The target is a glycosyltransferase family 4 protein from Acidobacteriaceae, possibly a single domain of it: MGIPSEKVHTIPYGVRLERFQPTGEPPVDRLEILFVGNVGLRKGVPYLLEAFARLRHPNKRLRVVGGMSREFPAVLERLPKEHVEFTGILPQQQVAEIMSRSHLLVLPSVEEGLALVQGQALACGCPVLATTNTGGEDLFHDEVEGFIVPIRDVEALTDRMERIAQDPALQQRLRAAGLERVKHLGGWETYGDRWEKLLQNSLTAKR

The starting design is a 67-residue minibinder: SNEERRQKRKAIKTLYRIAALIEPFDPGKAAEVRETTDRISDALDNGDDDRFMIEIENIEDIFEQAL

Co-folded model of the target and the binder:
């Protein structure tokens, strides 16, 4: 049972996506996979690295954007890193540009909680592959704007990356669906009204 | 953009209305909402996007306390 979608739609999520929009497209001659977030165990980076290593593509790159947790370098020594770029922390504008030119953002987190990077990627035209615990089920639908897979499932991560790699029509369909989805997340036009409704309901229920 | 500013102004008007909604239940909380909304409005007037979002986060914290 995921977080109720009612909470995601009650307060307009789109107010936090203002700075994210498509600024380009992914390359046609390379597969660009992206991770954005804290680089460590809680975000499931080892499962992504293993899955990416299994991905069979002649010209692939994984960019891992974010700061590395203190303990992770030691863990990383034992993990596959071929064709992987660790960028460190980047300014949000540069992250948005990278998202716009990536085929898939992968968020393999094992920790609970809604990750904002999912909406940011969709707003840039980048489909999302997320695990069940990231709140993605409240932002998008599996197989429509991206994919939702079980945590710690290297095979499922690999399979979905393979599907994206092999199917340009799927790439375009997911991209278009994500851009459309973001339009319906709501913005400032309804922000106040939605808060008013939530508070009004709460105050009357407590009485 | 001009449309974005207009939408934010509409949101601000509703935030003041929320203060009135809260007033009978918690006048102190209603005062906090008005004061924070004043700062949201000032940030919008000054084109200070960072301060605008900081104050939005502050008013959301106040609202969550009222829930």
């Amino acid at each position: 049972m995921g977080i109720p979608s009612e909470k995601v739609h009650t307060i307009p999520y789109g107010v936090r996506l203002e700075r994210f929009q498509p600024t380009g497209e992914p390359p046609v001659d390379r597969l660009e996979i992206l991770f954005v977030g804290n680089v460590g165990l809680r975000k499931g980076v080892p499962y992504l690295l293993e899955a990416f290593a299994r991905l069979r593509h002649p010209n692939k790159r994984l960019r891992v954007v974010g700061g590395m947790s203190r303990e992770f370098p030691a863990v990383l020594e034992r993990l596959p890193k071929e064709h992987v770029e660790f960028t460190g922390i980047l300014p949000q504008q540069q992250v948005a540009e990278i998202m716009s030119r990536s085929h898939l953002l992968v968020l393999p987190s094992v920790e609970e909680g809604l990750a904002l990077v999912q909406g940011q990627a969709l707003a840039c035209g980048c489909p999302v592959l997320a695990t069940t615990n990231t709140g993605g089920e409240d932002l998008f639908h599996d197989e429509v704007e991206g994919f939702i897979v079980p945590i710690r499932d290297v095979e499922a991560l690999t399979d979905r990356m393979e599907r994206i790699a092999q199917d340009p029509a799927l790439q375009q369909r997911l991209r278009a669906a994500g851009l459309e989805r973001v339009k319906h997340l709501g913005g400032w036009e309804t922000y106040g009204d939605r808060w008013e409704k939530l508070l009004q309901n709460s105050l009357t229920a407590k009485r | 953009s001009n449309e974005e500013r207009r939408q934010k102004r509409k949101a601000i008007k509703t935030l003041y209305r929320i203060a009135a909604l809260i007033e009978p239940f918690d006048p102190g909380k209603a005062a906090e909402v008005r004061e924070t909304t004043d700062r949201i409005s000032d940030a919008l007037d000054n084109g200070d996007d960072d301060r605008f979002m900081i104050e939005i986060e502050n008013i959301e914290d106040i609202f969550e306390q009222a829930l």

The site centers on a target helix bearing Trp188, Tyr191, Trp195 and Leu199, with the acidic Asp193 and Glu196 alongside. The binder meets it mainly through helices 1 and 3. Every structure and every change in binding described here comes from computation, not measurement.

## Candidate 1: R17H and L67R

The binder's Arg17 forms salt bridges with the target's Asp193 and Glu196. Its terminal Leu67 packs against Leu198 and Leu199 and hydrogen-bonds through backbone to Ser202 and Lys206. If both mutations are applied, predicted binding falls sharply, and the starting design remains the current lead.

No reliable pose emerges. Histidine is shorter than arginine and mostly uncharged, while Arg67 brings charge to a nonpolar patch; either could be responsible.

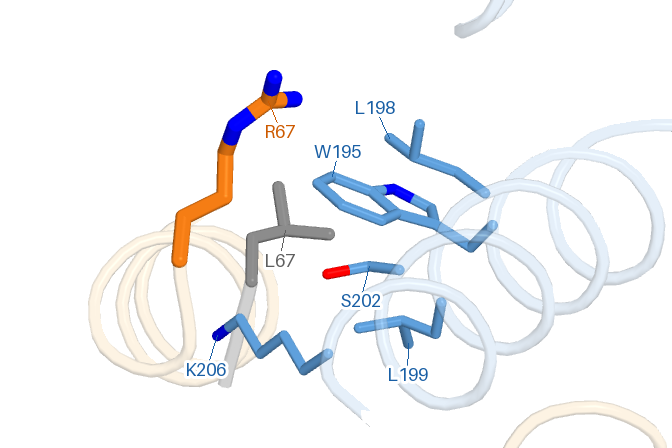
L67R laid onto the earlier pose near target Leu198, Leu199 and Lys206, with the old side chain gray, the new one orange and target residues blue. Each close-up shows one of several predicted models, with close polar atoms joined by dashes; the text follows the consensus of the predictions, so the two can differ.

## Candidate 2: A11L

Ala11, in binder helix 1, touches the target's Tyr191. With A11L, the modelled interaction is reinforced, and this candidate becomes the current lead.

Leu11 packs against Trp188 instead. Nearby, the binder's Gln7 trades packing contacts for a hydrogen bond to the Trp188 backbone, and its Lys10 gains a salt bridge with Glu189. The larger nonpolar side chain probably covers aromatic surface that alanine cannot reach.

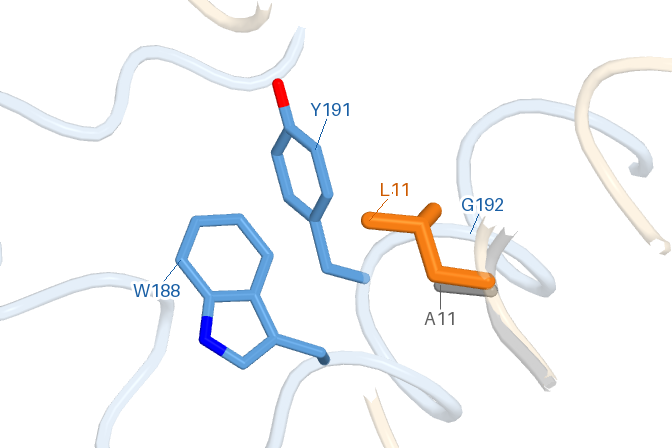
A11L near target Trp188, Tyr191 and Gly192, with the old binder laid onto the new pose.

## Candidate 3: K8R and A66P

The binder's Lys8 rests on the target's Trp188, and Ala66 makes a backbone hydrogen bond to Lys206. Judged against the current lead, the pair confers improved predicted binding, and both mutations are carried forward.

Arg8 stays on Trp188, though close to the like charge of target Arg16, while Pro66 only grazes Glu111. The binder's Leu67 shifts from Glu112 and Leu199 to Leu203. Arginine may suit the tryptophan ring, or proline may steady the tail, but their contributions cannot be separated.

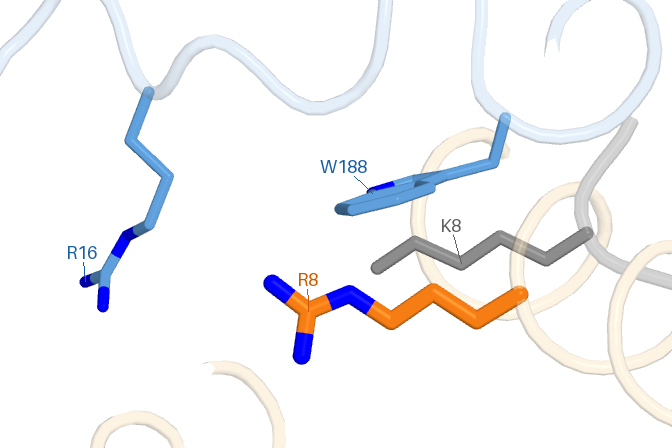
K8R beside target Arg16 and Trp188.

## Candidate 4: E60I

Glu60, in binder helix 3, hydrogen-bonds to the target's Tyr191 and Leu116 backbone, and packs against both residues and Trp195. The E60I variant is predicted to bind far less tightly than the current lead and is dropped.

Ile60 retains only the packing on Leu116, and the binder's Ile56 loses touch with Tyr191. Isoleucine's side chain cannot hydrogen-bond, so it probably leaves these polar groups without a partner.

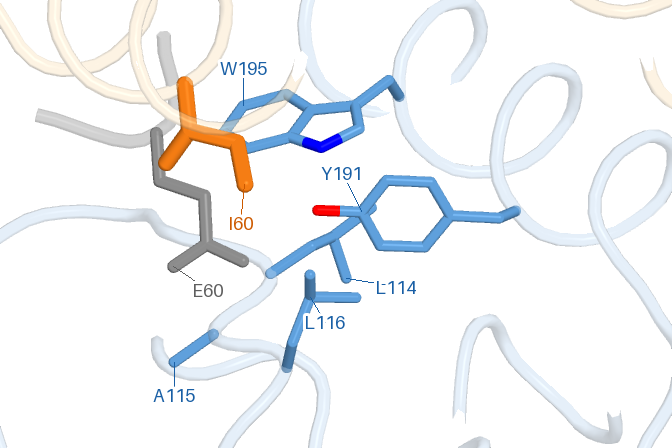
E60I among target Leu116, Tyr191 and Trp195.

## Candidate 5: E60N

This mutation replaces the same binder glutamate, which links the target's Leu116 backbone to Tyr191. Given E60N, the binder is expected to bind worse, so Glu60 stays.

Asn60 hydrogen-bonds to Tyr191 and Trp195 but no longer engages Leu116. The penalty is milder than with isoleucine, suggesting that polarity helps but that glutamate's reach or charge is also needed.

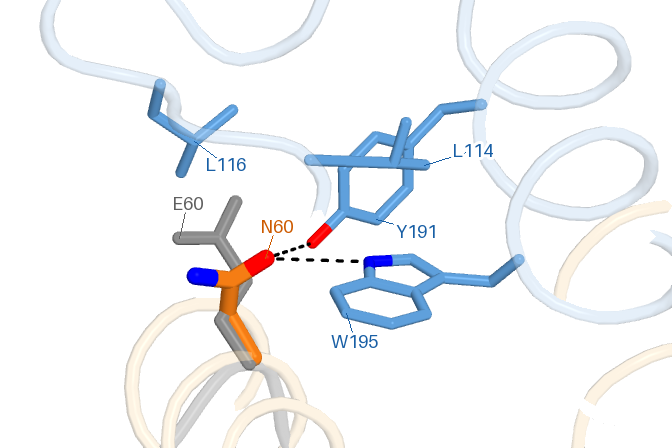
E60N near target Leu116, Tyr191 and Trp195, with the old binder laid onto the new pose.

## Candidate 6: L11F

The binder's Leu11 packs against the target's Trp188. If L11F is applied, predicted binding stays about flat, and leucine is retained.

Phe11 touches Trp188, Tyr191 and Gly192. However, the binder's Ile56 loses contact with Tyr191, and its Gln7 loses a hydrogen bond to the Glu189 backbone. The ring's gains may be offset by what its neighbors give up.

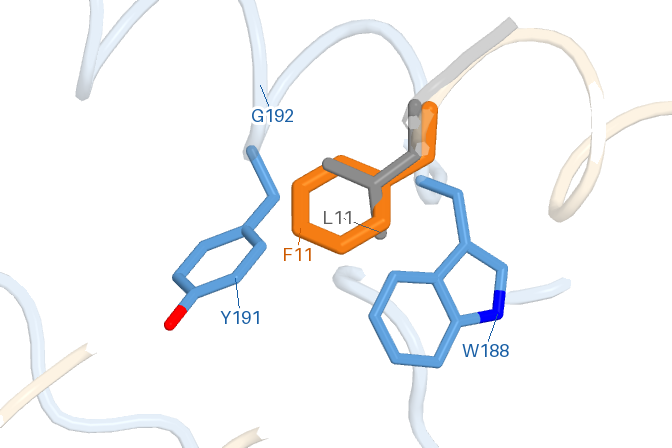
L11F against target Trp188, Tyr191 and Gly192.

## Candidate 7: E60Y and Q65I

The binder's Glu60 bonds to target Leu116 and Tyr191, whereas Gln65, in the tail, only brushes Arg42. With these mutations, the modelled interaction is severely undermined, and neither is kept.

The complex cannot be modelled with confidence. The earlier results at position 60 make the bulky, uncharged tyrosine the likelier cause, although this pair does not isolate it.

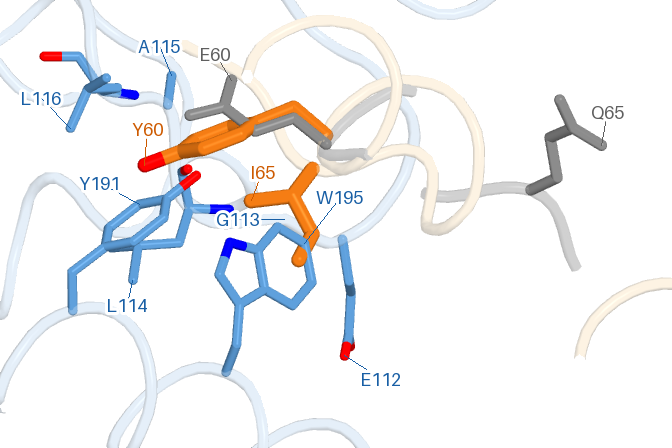
E60Y and Q65I laid onto the earlier pose near target Glu112 through Leu116, Tyr191 and Trp195.

## Candidate 8: L67V

The binder's Leu67 now lies against the target's Leu203. Relative to the current lead, L67V confers essentially no change in predicted binding and is not adopted.

Val67 makes the same contact, so a smaller nonpolar side chain appears sufficient here.

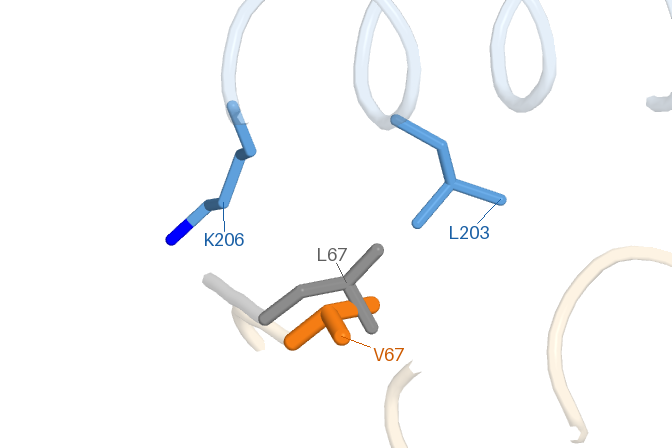
L67V near target Leu203 and Lys206.

## Candidate 9: K10V

The binder's Lys10 packs against the target's Glu189 and forms a salt bridge with it. The K10V variant is computed to bind about as tightly as the current lead, which stands.

Val10 keeps the packing without the salt bridge. That ion pair probably contributes little, as is common when water competes for both charges.

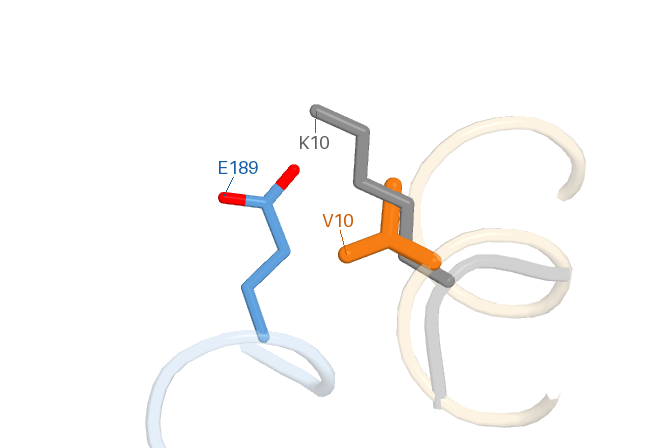
K10V beside target Glu189.

## Candidate 10: F63L

Phe63, in binder helix 3, covers the target's Trp195 and Leu199. Given F63L, the binder is expected to bind much as before, and phenylalanine stays.

Leu63 reaches only Trp195, but the binder's Ile22 now meets Leu199 and its Glu64 meets Trp195. These neighbors seem to compensate for the smaller side chain.

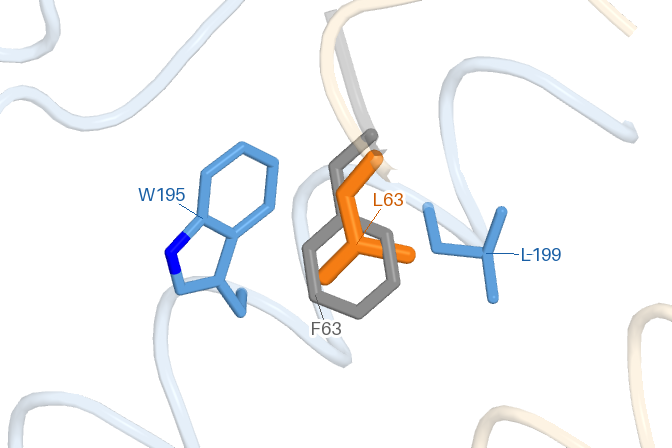
F63L near target Trp195 and Leu199.

## Candidate 11: I18L and E60Y

Ile18, in binder helix 1, packs against the target's Trp195, Glu196 and Leu199, while Glu60 bonds to Leu116 and Tyr191. If both mutations are applied, predicted binding drops steeply, and the current lead is unchanged.

No dependable pose is found. Tyr60 is shared with candidate 7 and is again the main suspect, so little can be concluded about the conservative I18L.

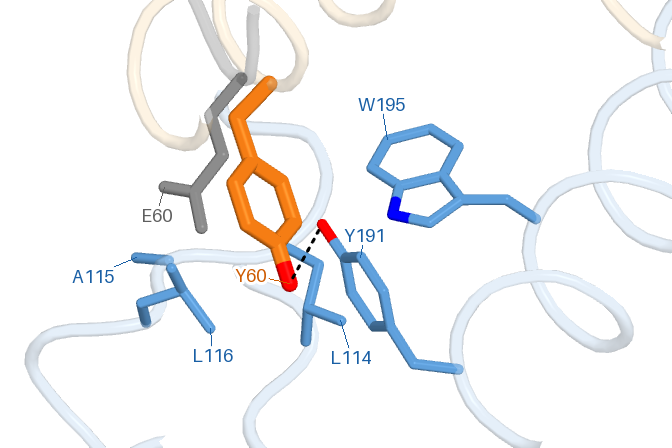
E60Y near target Leu116, Tyr191 and Trp195.

## Candidate 12: I18Q and D49Q

The binder's Ile18 sits on the target's Trp195, Glu196 and Leu199, and its Asp49 forms a salt bridge with Arg16. With this pair, the computed interaction is greatly weakened, and both mutations are discarded.

The binder's placement becomes uncertain. Gln18 brings a polar amide to a largely hydrophobic surface, and Gln49 removes a complementary charge. Either change, or both, could explain the loss.

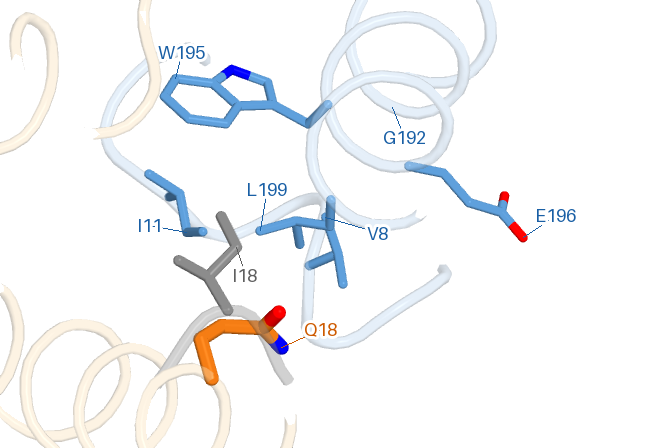
I18Q near target Trp195, Glu196 and Leu199.

## Candidate 13: E4N

The binder's Glu4 touches the target's Ile11 and hydrogen-bonds to Trp188. Judged against the current lead, E4N makes no appreciable difference to predicted binding and is set aside.

Asn4 only skims target Glu18 and Trp188. The lost contacts lie at the interface's edge and apparently matter little.

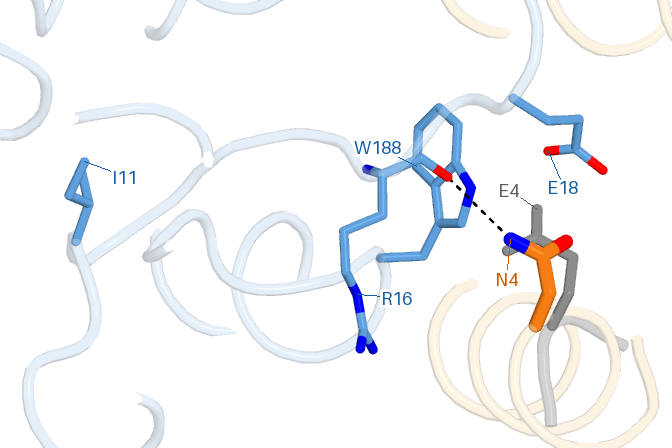
E4N near target Ile11, Glu18 and Trp188.

## Candidate 14: E3M and Q65I

The binder's Glu3 has no consistent target contact, and Gln65 lightly touches the target's Arg42. This variant is predicted to bind less tightly than the current lead and is not kept.

Met3 also lacks a steady partner, while Ile65 packs against Arg42. These contacts do not explain the decline, and neither mutation can be singled out.

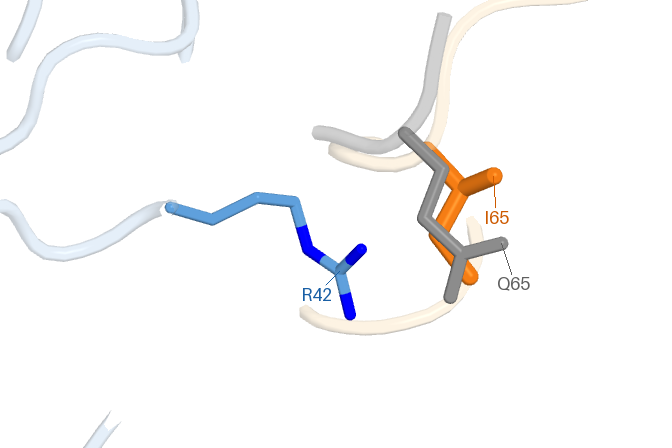
Q65I beside target Arg42.

## Candidate 15: L21M and E57M

The binder's Leu21 packs against the target's Gln200, while Glu57 has no stable partner on the target. Given both mutations, the binder is expected to bind better, and this candidate becomes the current lead.

Met21 spans Leu199, Gln200 and Leu203, Met57 just reaches Gly37, and the binder's Gln7 regains packing on Trp188. The long, flexible Met21 plausibly extends the hydrophobic interface, although removing the charge at position 57 may also contribute.

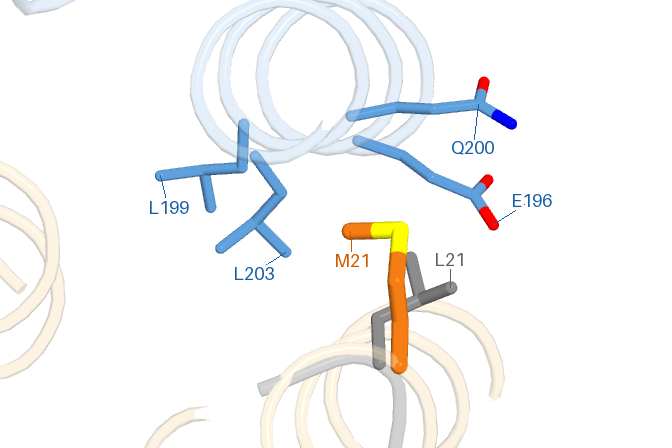
L21M near target Leu199, Gln200 and Leu203.

## Candidate 16: M53Y and E64S

The binder's Met53 packs against the target's Gln92 and Trp188, and Glu64 forms a salt bridge with Lys43. If these mutations are applied, predicted binding holds roughly level, so neither is carried forward.

Tyr53 adds packing on Leu116 and a hydrogen bond to the backbone of target Gly14. Ser64 exchanges the salt bridge for hydrogen bonds to Glu112 and the Gly113 backbone. Meanwhile, the binder's Glu60 lies close to the like-charged Glu112, so gains and costs may cancel.

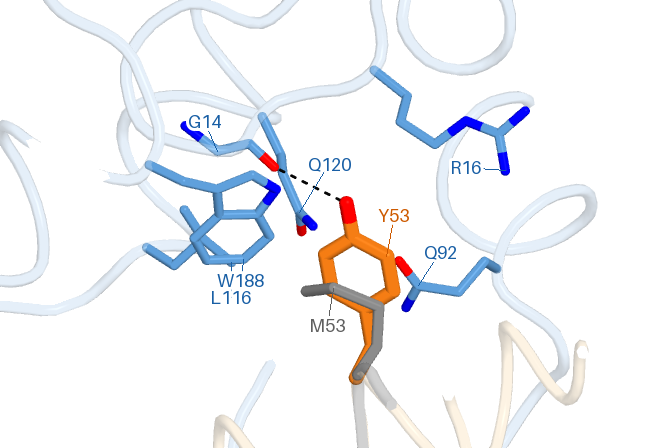
M53Y among target Gly14, Gln92, Leu116 and Trp188.

## The resulting design

The best design overall is candidate 15, which carries K8R, A11L, L21M, E57M and A66P: SNEERRQRRKLIKTLYRIAAMIEPFDPGKAAEVRETTDRISDALDNGDDDRFMIEIMNIEDIFEQPL

Its interface is modelled with confidence, and its predicted binding is far better than that of the starting design.

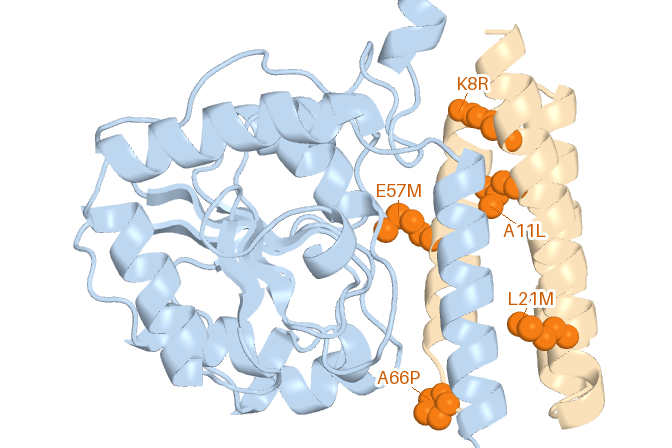
The final complex, with the target pale blue, the binder pale orange and the side chains that differ from the start as orange spheres.

The predictions favor a binder that covers the hydrophobic face of the target helix. Leu11, Phe52, Met53 and Ile56 surround the target's Trp188; Ile18 and Phe63 cover Trp195 and Leu199; and Met21, Phe25 and Leu67 reach Leu203. Position 11 does better with leucine or phenylalanine than with alanine, while positions 63 and 67 tolerate somewhat smaller nonpolar residues.

The clearest polar preference is for glutamate at binder position 60, bonded to the target's Tyr191 and Leu116 backbone. Shorter, nonpolar or bulky replacements are best avoided there. The binder's Arg17, paired with Glu196, and Asp49, paired with Arg16, are prudent to keep, and polar or charged residues at positions 18 and 67 look risky, although this evidence comes only from double mutants. The side-chain bonds made by the binder's Glu4 and Lys10 appear dispensable. Overall, the predictions favor continuous nonpolar packing along the helix, with a glutamate placed to satisfy the polar groups beside it.